# Mutating a nanobody against a Bacillota nucleotidyltransferase domain-containing protein

The target is a nucleotidyltransferase domain-containing protein from Bacillota: MKKLGYRVLAEDGITVYHEREAIKINVLQAFSNIDADIFLFGSRATGKAHERSDYDIGYYADQISPQMLTELKDKLEEMPIAARVDLVDFTNLNSEFIRIALRGGVEIWKQRKKNSLFS

The starting nanobody, numbered sequentially rather than by an antibody scheme: QVQLQESGGGLVQAGGSLRLSCAVSGIAVSDLNLYWYRQAPGKQRELVAIILRSGLTYYADSAKGRFTISRDNTKNTVYLQMDNLKPEDTAVYYCNAKTVTDNYWGQGTQVTVSS

All structures and changes in binding described here come from computation, not measurement.

1. Is the Val100Leu/Thr101Ser variant predicted to be a stronger or a weaker binder than the starting design, our first template? A weaker one. In the binder's CDR3 loop, Val100 rests against target Leu69, Lys73 and Leu87, and Thr101 against target Thr70. Both mutations remove a β-branched side chain, which may spoil the fit, but the variant cannot be placed reliably and neither mutation can be singled out.

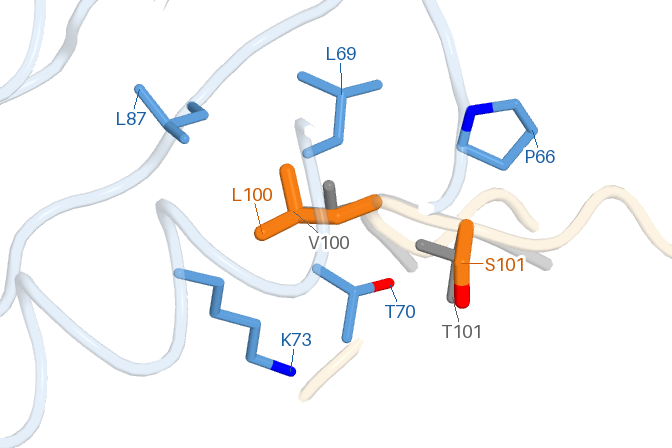
Val100Leu/Thr101Ser near target Leu69, Thr70, Lys73 and Leu87, with old side chains gray, new ones orange and target residues blue. Here and below, any dashes link polar atoms that lie close in one sampled model; only those that persist from model to model count as bonds in the text.

2. Is Tyr58Ser tolerated without loss of predicted affinity? No, affinity is lost. The binder's Tyr58, in CDR2, covers a hydrophobic helical patch formed by target Phe97, Ile100 and Ala101. No dependable complex emerges with serine, which is probably too small and polar for this surface.

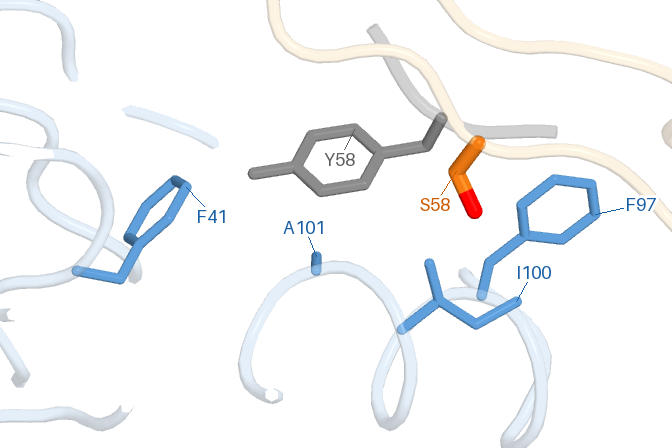
Tyr58Ser beside target Phe97, Ile100 and Ala101.

3. Would Thr101Pro tighten or loosen the modelled grip on the target? Tighten it greatly. This CDR3 position moves from target Thr70 to target Pro66. Hydrogen bonds also appear elsewhere, between binder Asn33 and target Asp86 and between the backbone of binder Val100 and target Lys73. Proline restricts the backbone and may hold the loop in a shape that seats the nanobody better. The variant becomes the template.

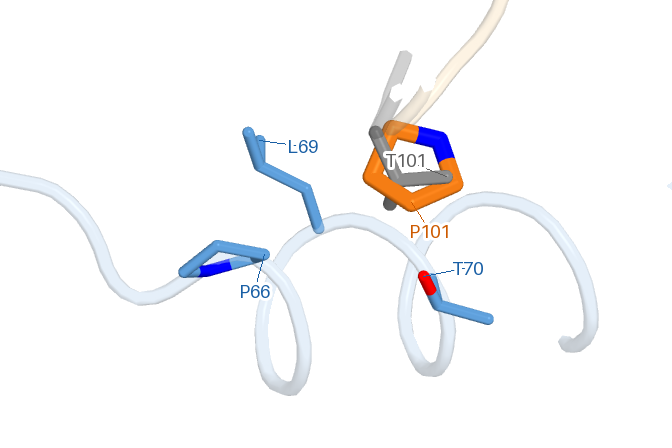
Thr101Pro with target Pro66, Leu69 and Thr70.

4. Is Tyr58Val predicted to be beneficial, detrimental or neutral? Roughly neutral. Valine meets the same target residues as tyrosine: Phe97, Ile100 and Ala101. Set against the serine result, this suggests that hydrophobic coverage matters more here than the ring or its hydroxyl. The template keeps Tyr58.

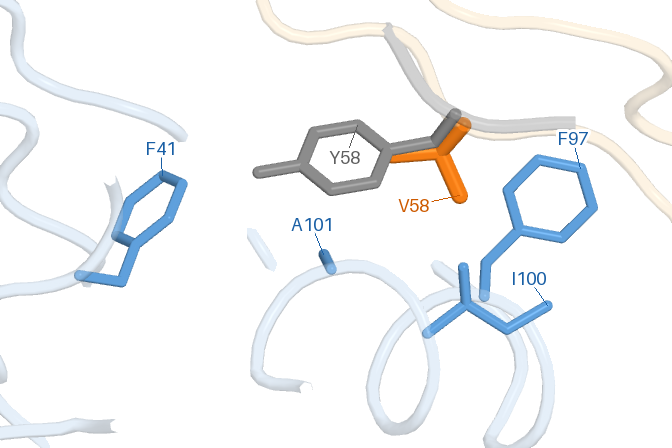
Tyr58Val and the target's Phe97, Ile100 and Ala101.

5. Weaker or stronger in the prediction: the binder with Leu56Arg/Tyr58Phe? Much weaker. In the template's CDR2, Leu56 grazes target Phe41, Gly42 and Asp56, while Tyr58 covers the helical patch. The variant's placement is uncertain. Phenylalanine preserves a hydrophobic ring, so the long, charged arginine is the likelier cause, although the pair does not establish this.

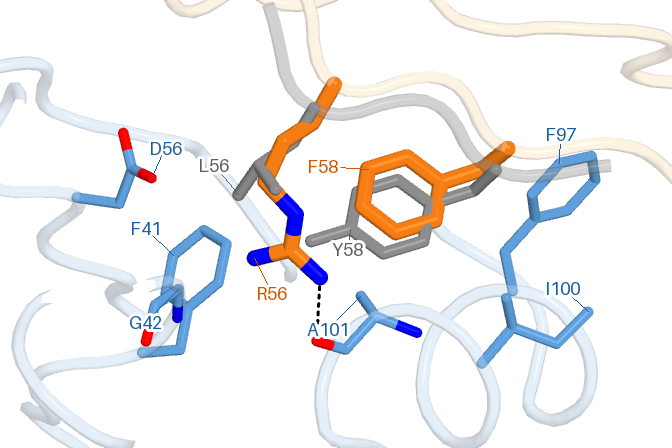
Leu56Arg/Tyr58Phe with target Phe41, Asp56, Phe97 and Ile100.

6. Which better describes the modelled Arg53Phe variant: a stronger binder than the template, or a weaker one? A stronger binder. Arg53 in CDR2 touches target Arg84 and Asp86 and hydrogen-bonds to the backbone of target Val85, but brings its positive charge close to that of Arg84. Phenylalanine lies against all three and makes a backbone hydrogen bond with Arg84. Relieving repulsion while keeping the packing plausibly explains the gain. Phe53 joins the template.

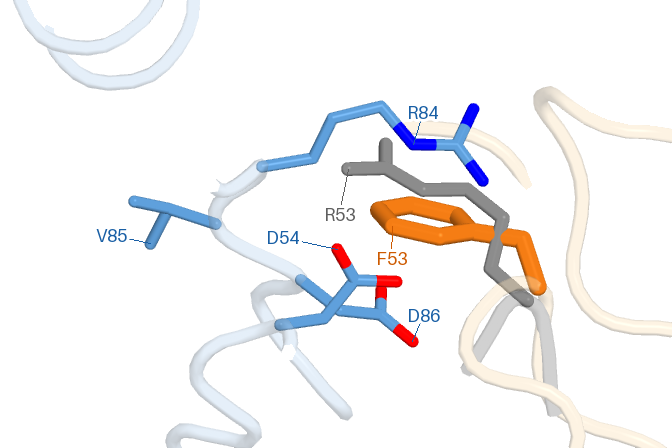
Arg53Phe next to target Arg84, Val85 and Asp86.

7. Is Ser54His tolerated without loss of computed affinity? No, the loss is large. The binder's Ser54, in CDR2, sits against target Asp54 and hydrogen-bonds to target Asp56. Histidine yields no trustworthy binding geometry; its ring is probably too large for a site that suits a small hydroxyl.

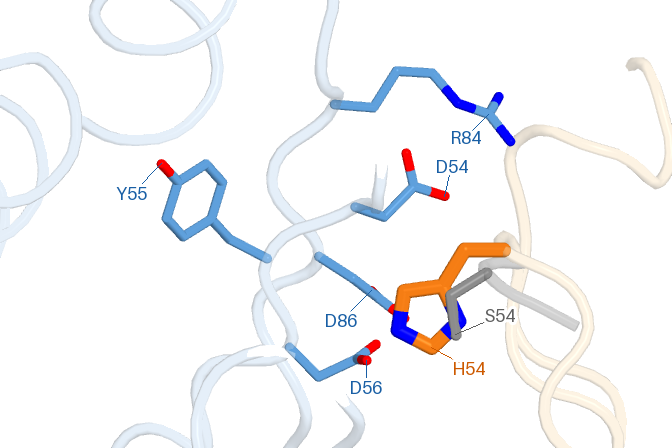
Ser54His laid onto the template's pose, near target Asp54 and Asp56.

8. Would Leu56Trp be expected to tighten or loosen the grip? Loosen it considerably. In this template, binder Leu56 contacts target Phe41 and Asp56. Tryptophan instead leans on target Phe97 and Ala101, the patch that binder Tyr58 uses. The large ring gives up the old contacts and may also crowd its neighbour.

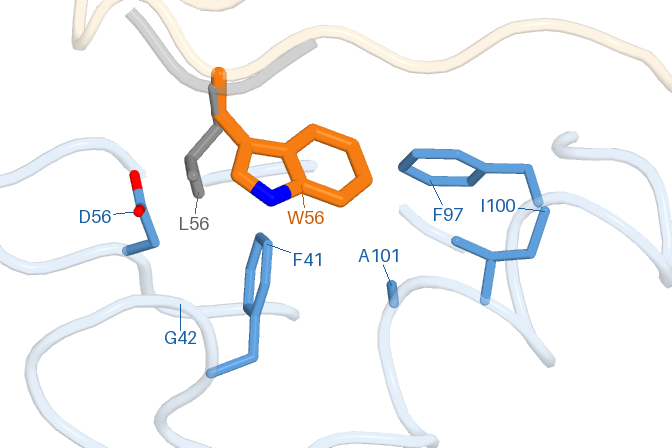
Leu56Trp among target Phe41, Asp56, Phe97 and Ala101.

9. On the present template, is Tyr58Ser beneficial, detrimental or neutral for predicted binding? Strongly detrimental. As in step 2, serine replaces the ring covering target Phe97, Ile100 and Ala101, and the complex becomes uncertain. The binder's Pro101 and Phe53 evidently do not make up for it.

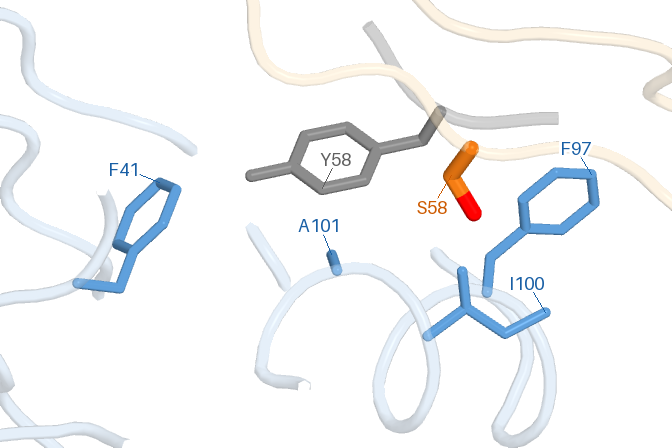
Tyr58Ser with target Phe41, Phe97, Ile100 and Ala101.

10. Weaker or stronger, as modelled: the binder with Leu56Ser/Tyr59Met? Stronger. Serine gives up leucine's packing against target Phe41 and only brushes target Asp56. Methionine, also in CDR2, has the same marginal contact with target Phe97 and Ile100 that tyrosine has. These contacts do not explain the gain, and this step cannot apportion it. Both mutations enter the template.

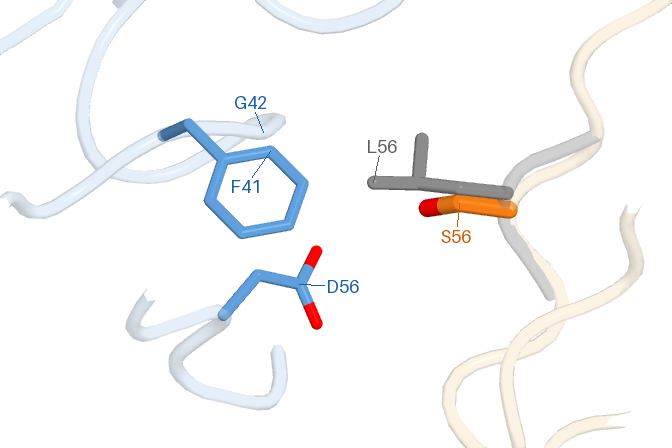
Leu56Ser beside target Phe41, Gly42 and Asp56.

11. Is the Tyr35Gly/Tyr58Arg variant expected to be a stronger or a weaker binder than the template? A far weaker one. Tyr35 in CDR1 lightly touches target Val88 and Leu93, and binder Tyr58 covers the hydrophobic patch. The variant has no convincing placement. Glycine removes a whole side chain and arginine brings charge to a nonpolar surface, so either could be responsible.

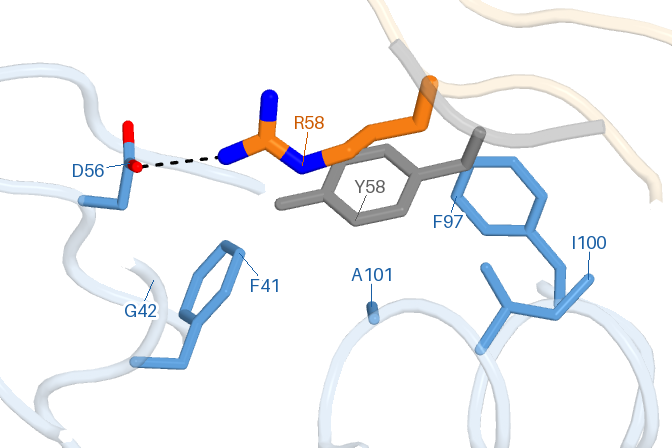
Tyr58Arg near target Phe97, Ile100 and Ala101.

12. Does predicted affinity survive Asn33Tyr? No, it falls sharply. Asn33 in CDR1 provides the hydrogen bond to target Asp86 that appears in step 3. The variant's contacts are unresolved, but tyrosine's much longer side chain probably cannot offer that bond in the same space.

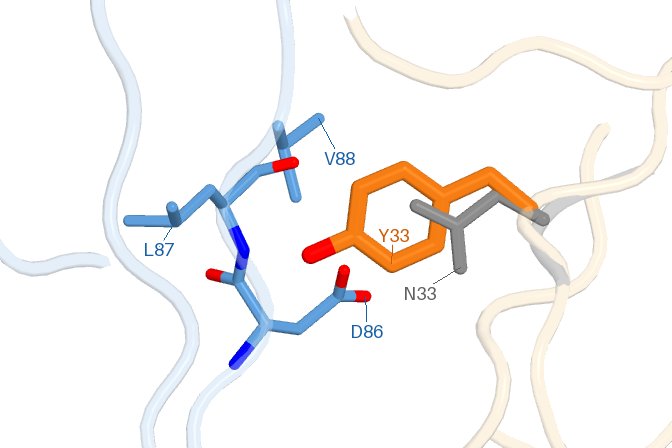
Asn33Tyr overlaid on the template's pose, with target Asp86, Leu87 and Val88.

13. Would Leu52Ile tighten or loosen the computed grip? Loosen it greatly. Leu52 in CDR2 nestles against target Phe41 and Val88, whereas the isoleucine variant cannot be positioned with confidence. The two side chains are hydrophobic isomers, so the result suggests that shape matters: branching nearer the backbone may disturb the fit.

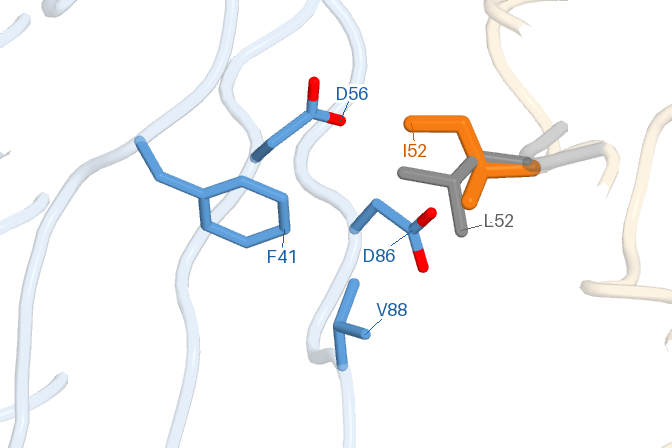
Leu52Ile set onto the template's pose, beside target Phe41 and Val88.

14. Which word suits the predicted effect of Met59Tyr: beneficial, detrimental or neutral? Detrimental. This reversal retains binder Ser56, so it isolates a contribution from Met59 to the template made in step 10. Both methionine and tyrosine merely skim target Phe97 and Ile100, leaving the preference unexplained.

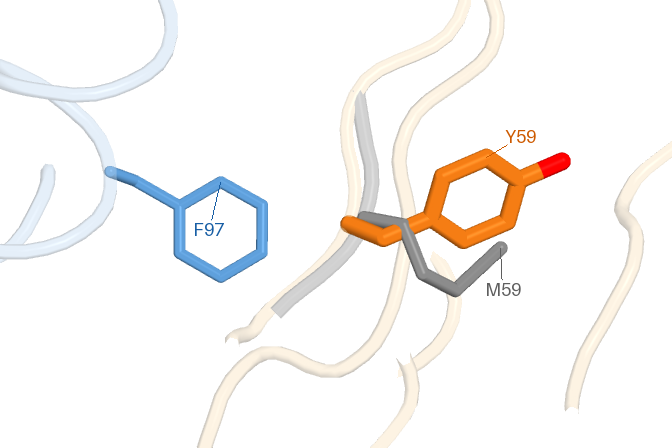
Met59Tyr alongside target Phe97.

15. Weaker or stronger by prediction: the binder with Tyr35Val? Much weaker. Binder Tyr35 makes only glancing contact with target Val88 and Leu93, yet valine leaves no reliable complex. Such light contact hardly accounts for the loss; the tyrosine may instead support the nanobody's own binding surface.

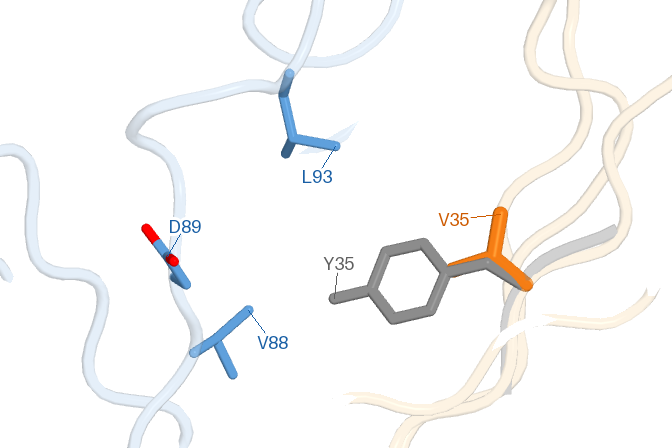
Tyr35Val laid onto the template's pose, near target Val88, Asp89 and Leu93.

16. Which better describes the computed Ser54Asp variant: a stronger binder or a weaker one? A much weaker one. The template's serine touches target Asp54 and hydrogen-bonds to target Asp56. The variant's arrangement is unclear, but a carboxylate here would probably lose that bond and be repelled by both acidic residues.

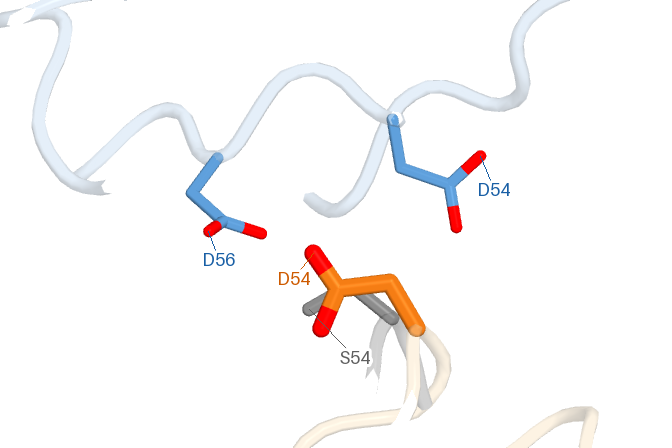
Ser54Asp overlaid on the template's pose, with target Asp54 and Asp56.

17. Is Ser54Asn/Ser56Arg tolerated without loss of modelled affinity? No, it drops steeply. Both binder serines lie by target Asp56, Ser54 through its hydrogen bond and Ser56 only faintly. An amide and a positive charge might seem suited to an acidic site, yet no credible complex results. Added bulk at either position may outweigh that chemistry.

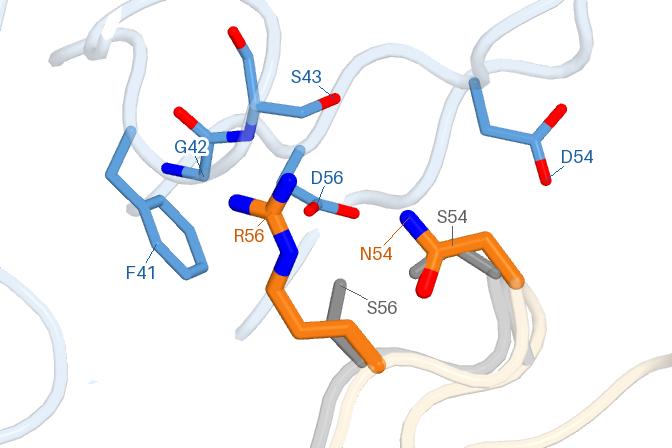
Ser54Asn/Ser56Arg set onto the template's pose, near target Phe41, Asp54 and Asp56.

18. Would Leu52Asn/Ser56Val tighten or loosen the predicted grip? Loosen it severely. Asparagine puts a polar group where binder Leu52 meets target Phe41 and Val88, and valine replaces a serine at the edge of target Asp56. The new contacts cannot be determined. Step 13 makes the loss of leucine a plausible cause, though valine may contribute.

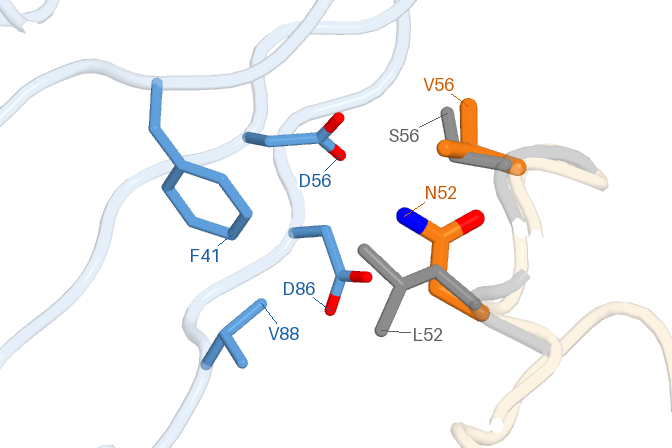
Leu52Asn/Ser56Val laid onto the template's pose, with target Phe41, Asp56 and Val88.

19. Is Ser30Thr/Tyr35Phe expected to be beneficial, detrimental or neutral? Detrimental. In CDR1, threonine keeps the backbone hydrogen bond that Ser30 makes with target Arg84. Phenylalanine still brushes target Leu93 but loses tyrosine's light contact with target Val88. The missing hydroxyl may matter, but so may threonine's extra methyl group.

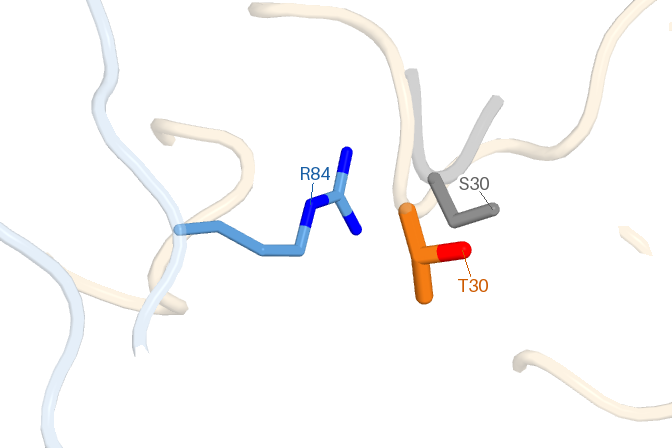
Ser30Thr beside target Arg84.

The best design overall is the template from step 10. It carries Arg53Phe/Leu56Ser/Tyr59Met/Thr101Pro and is predicted to bind far better than the starting nanobody, with a confidently modelled interface.

Its sequence is: QVQLQESGGGLVQAGGSLRLSCAVSGIAVSDLNLYWYRQAPGKQRELVAIILFSGSTYMADSAKGRFTISRDNTKNTVYLQMDNLKPEDTAVYYCNAKTVPDNYWGQGTQVTVSS

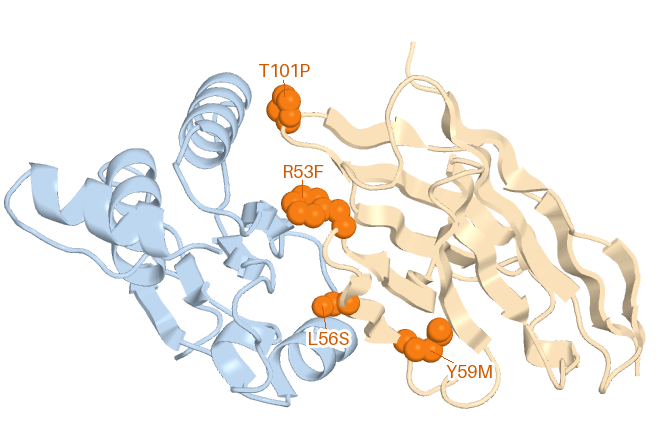
The whole final complex, with the target pale blue, the binder pale orange and the side chains that differ from the start as orange spheres.

Against this target, the predictions favor an interface centred on CDR2. Binder position 58 needs a hydrophobic side chain over target Phe97, Ile100 and Ala101, with tyrosine and valine serving about equally; binder Leu47, Ile50 and Ala60 also pack around Phe97. Position 52 favors leucine against target Phe41 and Val88. Position 53 does better with phenylalanine than with a positive charge beside target Arg84, and position 54 favors a small serine at target Asp54 and Asp56. Serine at binder position 56 works in combination with Met59, whose benefit has no clear contact explanation.

In the binder's other loops, the predictions favor Pro101 against target Pro66, with Val100 retained against target Leu69 and Lys73. They also favor keeping Asn33 for its hydrogen bond to target Asp86, and Tyr35 despite its sparse contacts. Binder Ser30 and Asp31 hold target Arg84 through a backbone hydrogen bond and a salt bridge, respectively.

The predictions argue against serine at binder position 58, bulk or negative charge at 54, tryptophan at 56, tyrosine at 33 and small side chains at 35. Even a swap as conservative as Leu52Ile carries a large predicted cost.